Side-chain substitutions in a minibinder against a bacterial Hsp90 activator homologue

The starting design is a helical minibinder of 71 residues, set against a bacterial target, the Activator of Hsp90 ATPase homologue 1/2-like C-terminal domain-containing protein. Every structure here is computed, and every verdict on binding is a prediction drawn from the modelled interface rather than a measurement.

Target: MSIAENTELSISRVFDAPRALVWQAWTDPKHIEQWWGPHGFTNPLCQWDAKPGNAILVHMHGPQGSPFDFDMPMGGAFEEVIAPERLVFITNAMPDETGQPQLEVRNGVTFEDCNGKTKVTLHAIVLRSTPAVAGAIAGMEQGWTQSLEKLAALLDQLA

Starting design: SLSDEEKLEVFRIMGKEYGLPEEITKELFEVFKDGNLFFIVNFISYKPKDENKEYAIEVIEWFRKNPDALN

Folding the sequences together gives this model.
């Protein structure tokens, strides 16, 4: 599989939590900041007000003492917010030397009640990229998988 | 998931874009090919370009000392 051929991703996962709680975890910045990003990363800045047109600004930060111990800004905006079942937002990241993002992704998320649990389906579509972000595109599934593991752990604590 | 050949191609594209010597790019591939976070090397994009080689070496050395980090 070439990198150019993997421009979209679909992931589904059933979480052991009611839909209202899972929706809250995706729309409350105090929850987003706890689970966003791969294992070991934190979010010291998290602007996540889930209303159509509102801006997103998240600074991911790698583990203290690692070579990733610095802020990694991600911008974006919400496009669609239909509580409690559908969230669509744009993310952009990986700035070049002029500050222009080299990766832009549309993220569509649906939340389905599943006998008291919640099936979350993520459909990510790369809208714009450069060759410099080939690794980020190739690794979107791994990154999302780790973030969703953190979400599952958070939901267990909130239940 | 990606084969080793596909992962190596990702690292070659990135190494070219970030001006990394080919031996450093291959070393990054060897460190990350079996890990869950091979895409994390893309965070080099947040570093000044004239620091790319030195940063890549720092990443390689850190993961050699911490082979299960961020799994």
């Amino acid at each position: 599989m070439s990198i150019a051929e993997n421009t979209e991703l679909s992931i589904s996962r059933v979480f052991d939590a009611p839909r209202a709680l899972v929706w809250q975890a995706w729309t409350d910045p105090k929850h987003i900041e706890q689970w966003w990003g791969p294992h070991g990363f934190t979010n010291p800045l998290c602007q996540w007000d889930a209303k159509p047109g509102n801006a997103i600004l998240v600074h991911m930060h790698g583990p203290q003492g690692s070579p990733f111990d610095f802020d990694m800004p991600m911008g974006g905006a919400f496009e669609e917010v239909i509580a409690p079942e559908r969230l669509v937002f744009i993310t952009n990241a990986m700035p070049d030397e002029t500050g222009q993002p080299q990766l832009e992704v549309r993220n569509g998320v649906t939340f389905e009640d599943c006998n008291g649990k919640t099936k979350v389906t993520l459909h990510a579509i790369v809208l714009r990229s450069t060759p410099a972000v080939a690794g980020a595109i190739a690794g979107m599934e791994q990154g999302w998988t780790q973030s969703l593991e953190k979400l599952a752990a958070l939901l267990d604590q909130l239940a | 998931s990606l084969s080793d050949e596909e992962k190596l191609e990702v690292f070659r594209i990135m190494g070219k874009e970030y001006g990394l010597p080919e031996e450093i790019t291959k070393e990054l591939f060897e460190v990350f090919k079996d890990g869950n976070l091979f895409f994390i090397v893309n965070f080099i994009s947040y570093k000044p370009k004239d620091e790319n080689k030195e940063y890549a070496i720092e990443v390689i050395e850190w993961f050699r000392k911490n082979p299960d980090a961020l799994n």

The binder's third helix lies at the centre of the interface. Its Phe43 sits among the target's Phe41, Met60, Phe68, Met72 and Met94, while its Asn42 and Tyr46 form hydrogen bonds to the target backbone. On one flank, helix 1 meets the target's Pro131, Ala132 and Ala134. On the other, helix 4 and the tail residue Leu70 cover the target loop that carries Pro67 and Phe68. Each mutant is made from the best design so far and compared with it, and only improvements are carried forward.

1. By the model's reckoning, the E17N/E58Y mutant is a weaker binder than the starting design. Asn17 still touches the target's Pro131 and Ala132, and Tyr58 still touches its Pro67. Elsewhere, however, the binder's Asn42 loses its hydrogen bonds to the backbone of target Ala132, Gly135 and Ala136. The cost may therefore be indirect, and it cannot be assigned to either substitution alone.

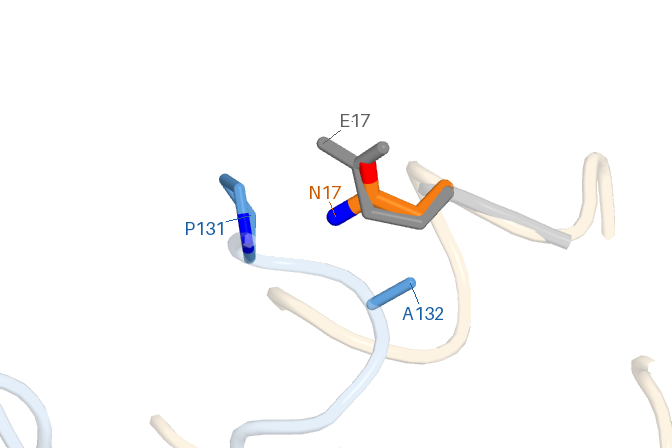
E17N beside target Pro131 and Ala132, with the old side chain in gray, the new one in orange and the target's residues in blue. Each close-up shows one of several predicted models, with close polar atoms joined by dashes; the text goes by what most predictions agree on, which may be fewer bonds.

2. Should K49A be adopted, the target is predicted to be held about as tightly. Lys49, on helix 4, rests against the target's Glu97, which alanine scarcely reaches. Despite the complementary charges, this contact appears to contribute little. Lys49 stays.

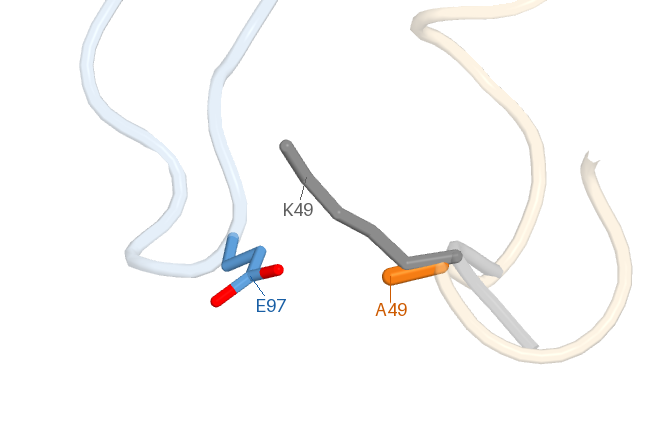
K49A beside target Glu97.

3. G35K on the binder: predicted binding is up relative to the best design so far. This loop position only grazes the target's Gln142, whether as glycine or lysine, so the contacts do not explain the gain. Replacing a flexible glycine may steady the loop leading into helix 3. G35K is carried forward.

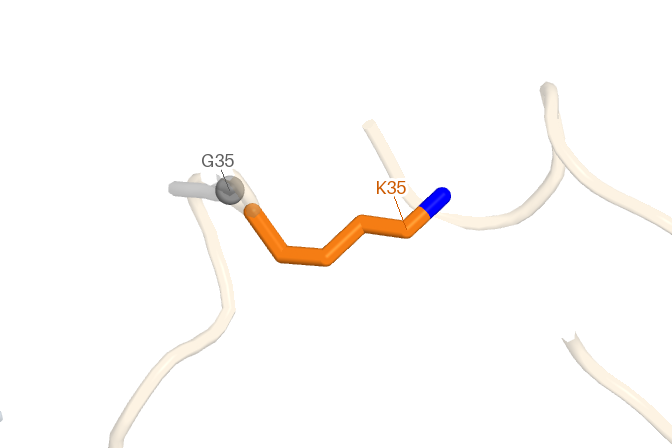
G35K, with no target residue near enough to be drawn.

4. When E17P/F32I is put into the binder, predicted affinity falls. Pro17 keeps the contact with target Pro131 but loses Ala132, and Ile32, on helix 2, gives up a marginal contact with target Phe68. Proline lacks the amide hydrogen needed for helical hydrogen bonding and may distort helix 1, although its effect is not separated from that of F32I.

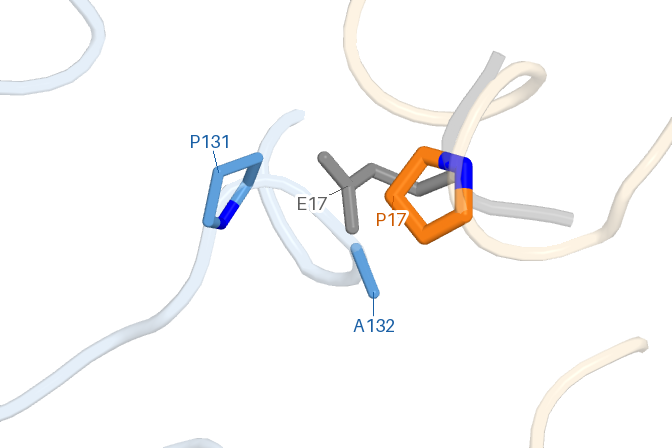
E17P beside target Pro131 and Ala132.

5. For M14Y, the computed call is worse. Met14, on helix 1, lies against the target's Ala134, whereas tyrosine finds no lasting contact. The binder's Asn42 also loses its hydrogen bond to the backbone of target Ala132. A rigid ring probably fits this space less easily than a flexible methionine.

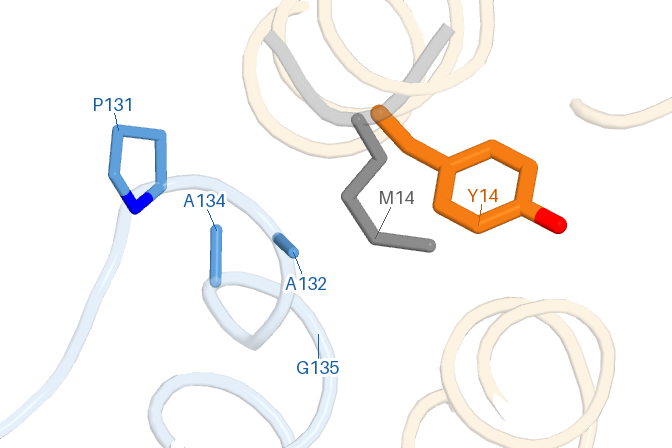
M14Y with target Pro131, Ala132, Ala134 and Gly135.

6. M14I/E17L is predicted to disfavor complex formation. Leu17 keeps the target partners of glutamate, but Ile14 leaves target Ala134 and only brushes Gly135. Nearby, the binder's Ile13 loses target Pro131, and its Tyr18 loses both packing and hydrogen bonding with target Ala132. Together, the substitutions seem to loosen the seating of helix 1.

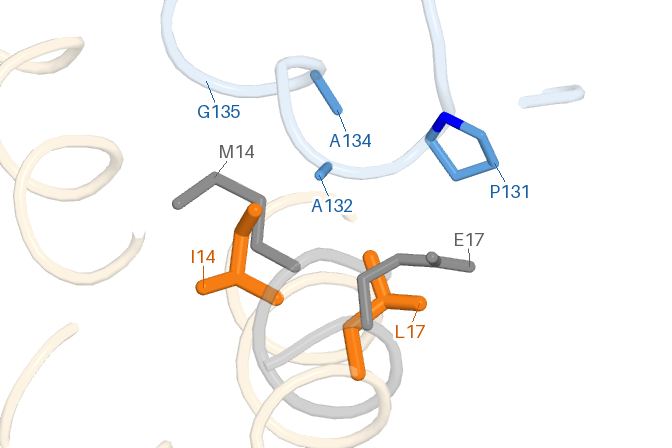
M14I/E17L with target Pro131, Ala132, Ala134 and Gly135.

7. By the model's reckoning, the V41T/F43A mutant is a stronger binder than the best design so far. Both positions lie on helix 3. Val41 has no stable target contact, but Thr41 fits against the target's Val133, Gly135 and Ala136 and forms a hydrogen bond to the Ala136 backbone. Ala43 gives up most of the hydrophobic cluster that phenylalanine occupies, touching only target Phe68 and Phe70.

The neighbours change partners too. The binder's Leu37, Phe38 and Phe39 gain target Gly135, Met94 and Phe68, respectively, while its Met14 loses target Ala134, its Ile40 loses target Phe68, and its Asn42 loses the hydrogen bond to target Ala132. Plausibly, removing the large ring lets the helix settle differently, while threonine adds a hydroxyl without adding bulk. The substitutions are carried forward, and credited, as a pair.

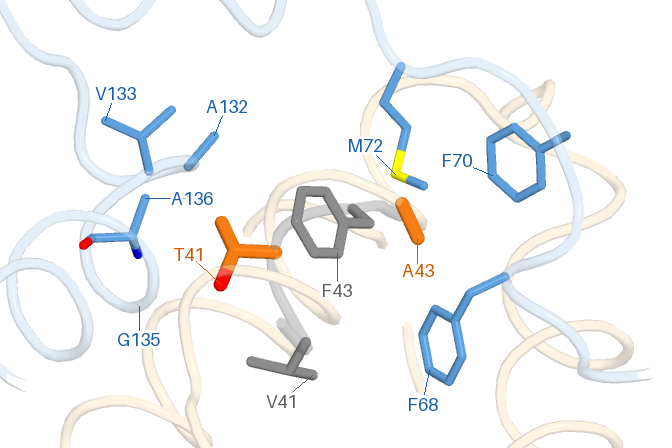
V41T/F43A with target Phe68, Phe70, Met72, Ala132, Val133, Gly135 and Ala136.

8. Should E6D/A43Q be adopted, the target is expected to be held more weakly. Asp6, on helix 1, loses faint contacts with the target's Met1 and Ile3. Gln43 keeps target Phe68 and trades Phe70 for Met72, while the binder's Leu37 and Phe38 lose their newly gained contacts and other contacts form nearby. A longer, polar residue on this hydrophobic surface may partly undo the new seating of helix 3.

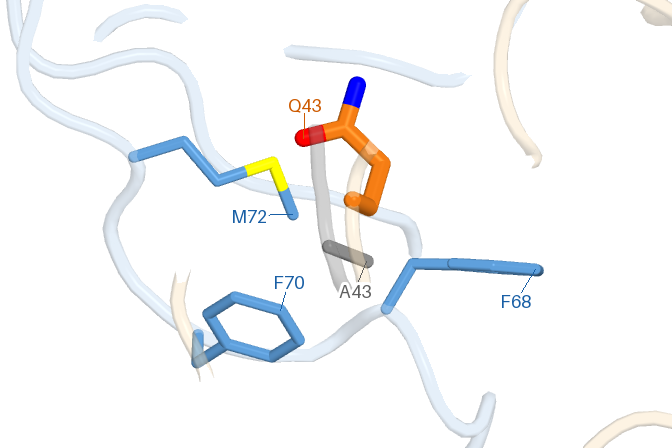
A43Q with target Phe68, Phe70 and Met72.

9. Y46K/L70S on the binder: predicted binding is sharply down. Tyr46 lies against the target's Met72, Pro73 and Pro95 and bonds to the Pro73 backbone, whereas lysine touches only target Phe70. In the binder's tail, Leu70 covers target Gly40, Phe41, Pro63 and Phe68, whereas serine merely grazes His39. Removing nonpolar packing at both sites probably explains the large loss, though the share of each is unknown.

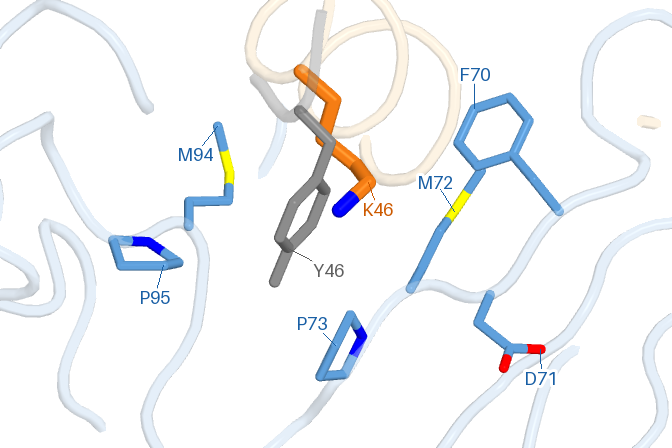
Y46K with target Phe70, Asp71, Met72, Pro73, Met94 and Pro95.

10. When E9D is put into the binder, predicted affinity holds. Neither residue makes a lasting target contact from this position on helix 1, and the charge is conserved, so the interface presumably notices little. Glu9 stays.

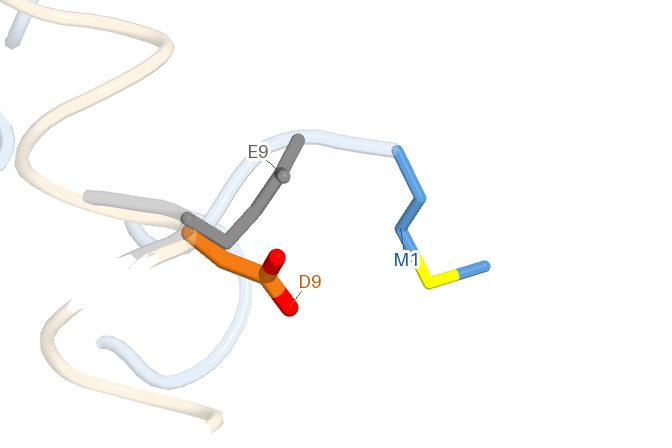
E9D with target Met1.

11. For V10I/N36P, the computed call is worse. Ile10, on helix 1, keeps valine's contacts with target Ile3 and Ala134. In the loop before helix 3, Asn36 touches the target's Gly139 and Gln142 and bonds to the Gly139 backbone, while proline only skims Gln142 and Gln146. The binder's Leu37 also loses target Gly135. Proline, which restricts the backbone and cannot donate a hydrogen bond, is the likelier cause, but it is not tested alone.

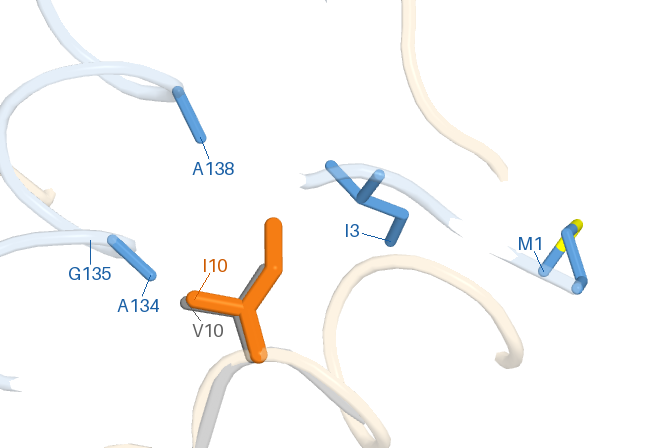
V10I with target Met1, Ile3, Ala134, Gly135 and Ala138.

12. F38L/Y46M is predicted to leave complex formation essentially unaffected. On helix 3, Leu38 keeps target Ala136 and Gly139 but loses Met94 and Met140. Met46 lies against target Phe70 and Pro73 without tyrosine's hydrogen bond. This suggests that neither the rings nor that bond are essential, provided sizeable nonpolar side chains remain. The pair is not carried forward.

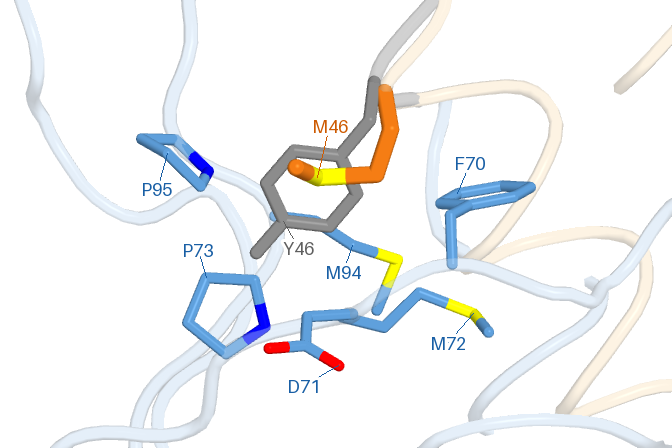
Y46M with target Phe70, Asp71, Met72, Pro73, Met94 and Pro95.

13. By the model's reckoning, the K35R/L70Q mutant is a weaker binder than the best design so far. Arg35 preserves lysine's charge and its glancing contact with target Gln142. Gln70 leaves the hydrophobic patch that leucine covers, and the binder's Phe39 and Val59 lose target Phe68. New hydrogen bonds from the binder's Asn71 to target His39 and Gln146 apparently cannot make up for the lost packing.

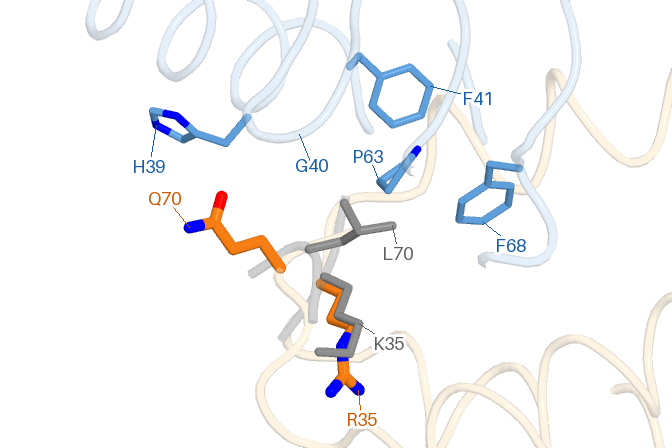
K35R/L70Q with target His39, Gly40, Phe41, Pro63 and Phe68.

14. Should D34N/L70H be adopted, the target is predicted to be held more weakly. The binder's loop residue 34 has no stable target contact in either form. His70 fails to occupy leucine's patch, as serine and glutamine do. Each comes with a different second substitution, so the recurring loss points to polarity at binder position 70 as a liability.

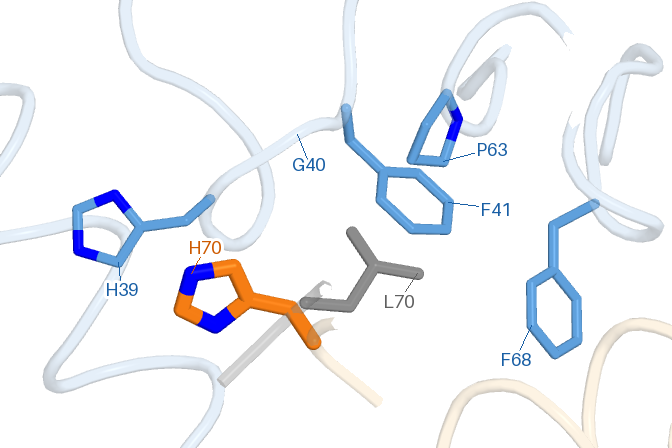
L70H with target His39, Gly40, Phe41, Pro63 and Phe68.

15. N42F on the binder: predicted binding is about flat. In the best design so far, Asn42 rests on the target's Met72 and Met94, and phenylalanine extends this to Met60 and Ala93. However, the binder's Leu37, Phe38 and Leu70 lose target Gly135, Met94 and Gly40, respectively. The local gain seems to be offset elsewhere, and Asn42 stays.

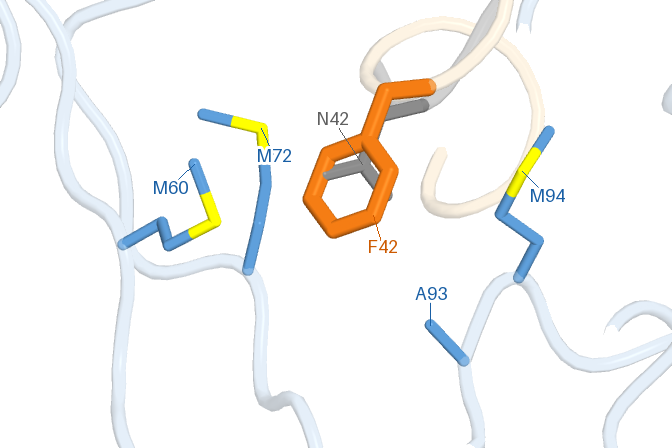
N42F with target Met60, Met72, Ala93 and Met94.

16. When F38I/L70F is put into the binder, predicted affinity holds. Ile38 retains only target Ala136, again suggesting a tolerant position. The binder's new Phe70 stays on the target's Pro63 and Phe68 and adds Ser66, consistent with a site that accepts more than one large hydrophobic shape. Neither substitution is kept.

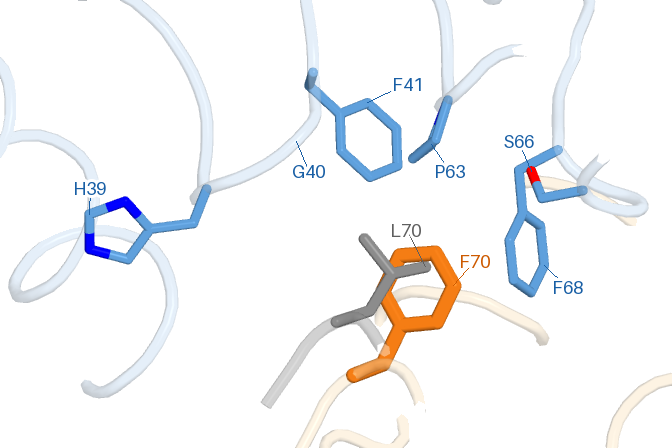
L70F with target His39, Gly40, Phe41, Pro63, Ser66 and Phe68.

17. For K47D, the computed call is worse. Lys47, in the loop after helix 3, lies against the target's Phe70, which aspartate hardly reaches. Lysine's long hydrocarbon stem probably suits an aromatic ring better than a short carboxylate does. The binder's Tyr46 and Pro48 gain contact with that ring as Ala43 loses it, and its Lys49 loses a salt bridge to target Glu97, so rearrangement may contribute too.

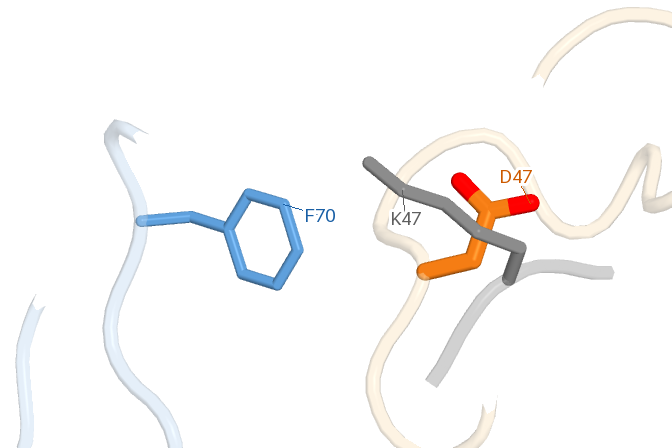
K47D beside target Phe70.

18. L37M/F39I is predicted to favor complex formation. On helix 3, Met37 keeps target Gly135 and extends to Ala138, while Ile39 retains phenylalanine's contacts with target Phe41 and Phe68. The binder's Trp62 gains target Phe68, although its Tyr18 loses the hydrogen bond to target Ala132. Methionine's reach and isoleucine's compactness may together allow a closer fit. Both are kept.

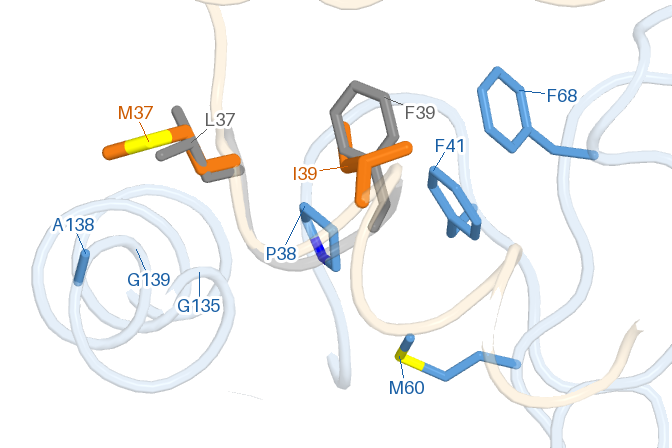
L37M/F39I with target Pro38, Phe41, Met60, Phe68, Gly135, Ala138 and Gly139.

The best design overall is G35K/L37M/F39I/V41T/F43A. It is predicted to bind far better than the starting design, and its interface is modelled with confidence.

Final design: SLSDEEKLEVFRIMGKEYGLPEEITKELFEVFKDKNMFIITNAISYKPKDENKEYAIEVIEWFRKNPDALN

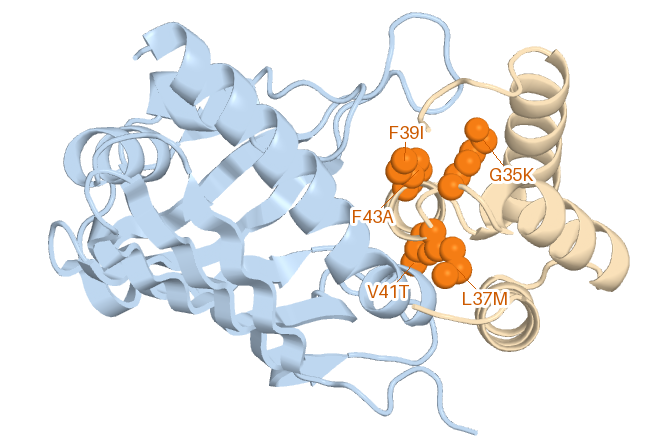
The whole final complex, with the target in pale blue, the binder in pale orange and the side chains that differ from the start as orange spheres.

The predictions favor a binder whose third helix fits closely between the target's Val133 to Gly139 stretch and its cluster of phenylalanines and methionines. On the binder, they favor a small hydrogen-bonding threonine at 41 paired with alanine at 43, and a flexible methionine at 37 paired with a compact isoleucine at 39. Positions 38, 46 and 70 suit sizeable, largely nonpolar side chains, with some freedom of shape, while extra bulk at 42 brings no net gain. In the adjoining loops, the preferred residues are Lys35, Asn36 and Lys47. Helix 4 supplies a largely aromatic and aliphatic cover for the target's Pro67 and Phe68, although most of it is untested.

The predictions disfavor tyrosine at binder position 14 and aspartate at 47. On the less direct evidence of paired substitutions, they also disfavor polar residues at 70, lysine at 46, glutamine at 43, proline at 36, isoleucine at 14 and the replacements tried for Glu17. Throughout, they appear to reward the fit of the whole binding face more than the burial of any one large side chain.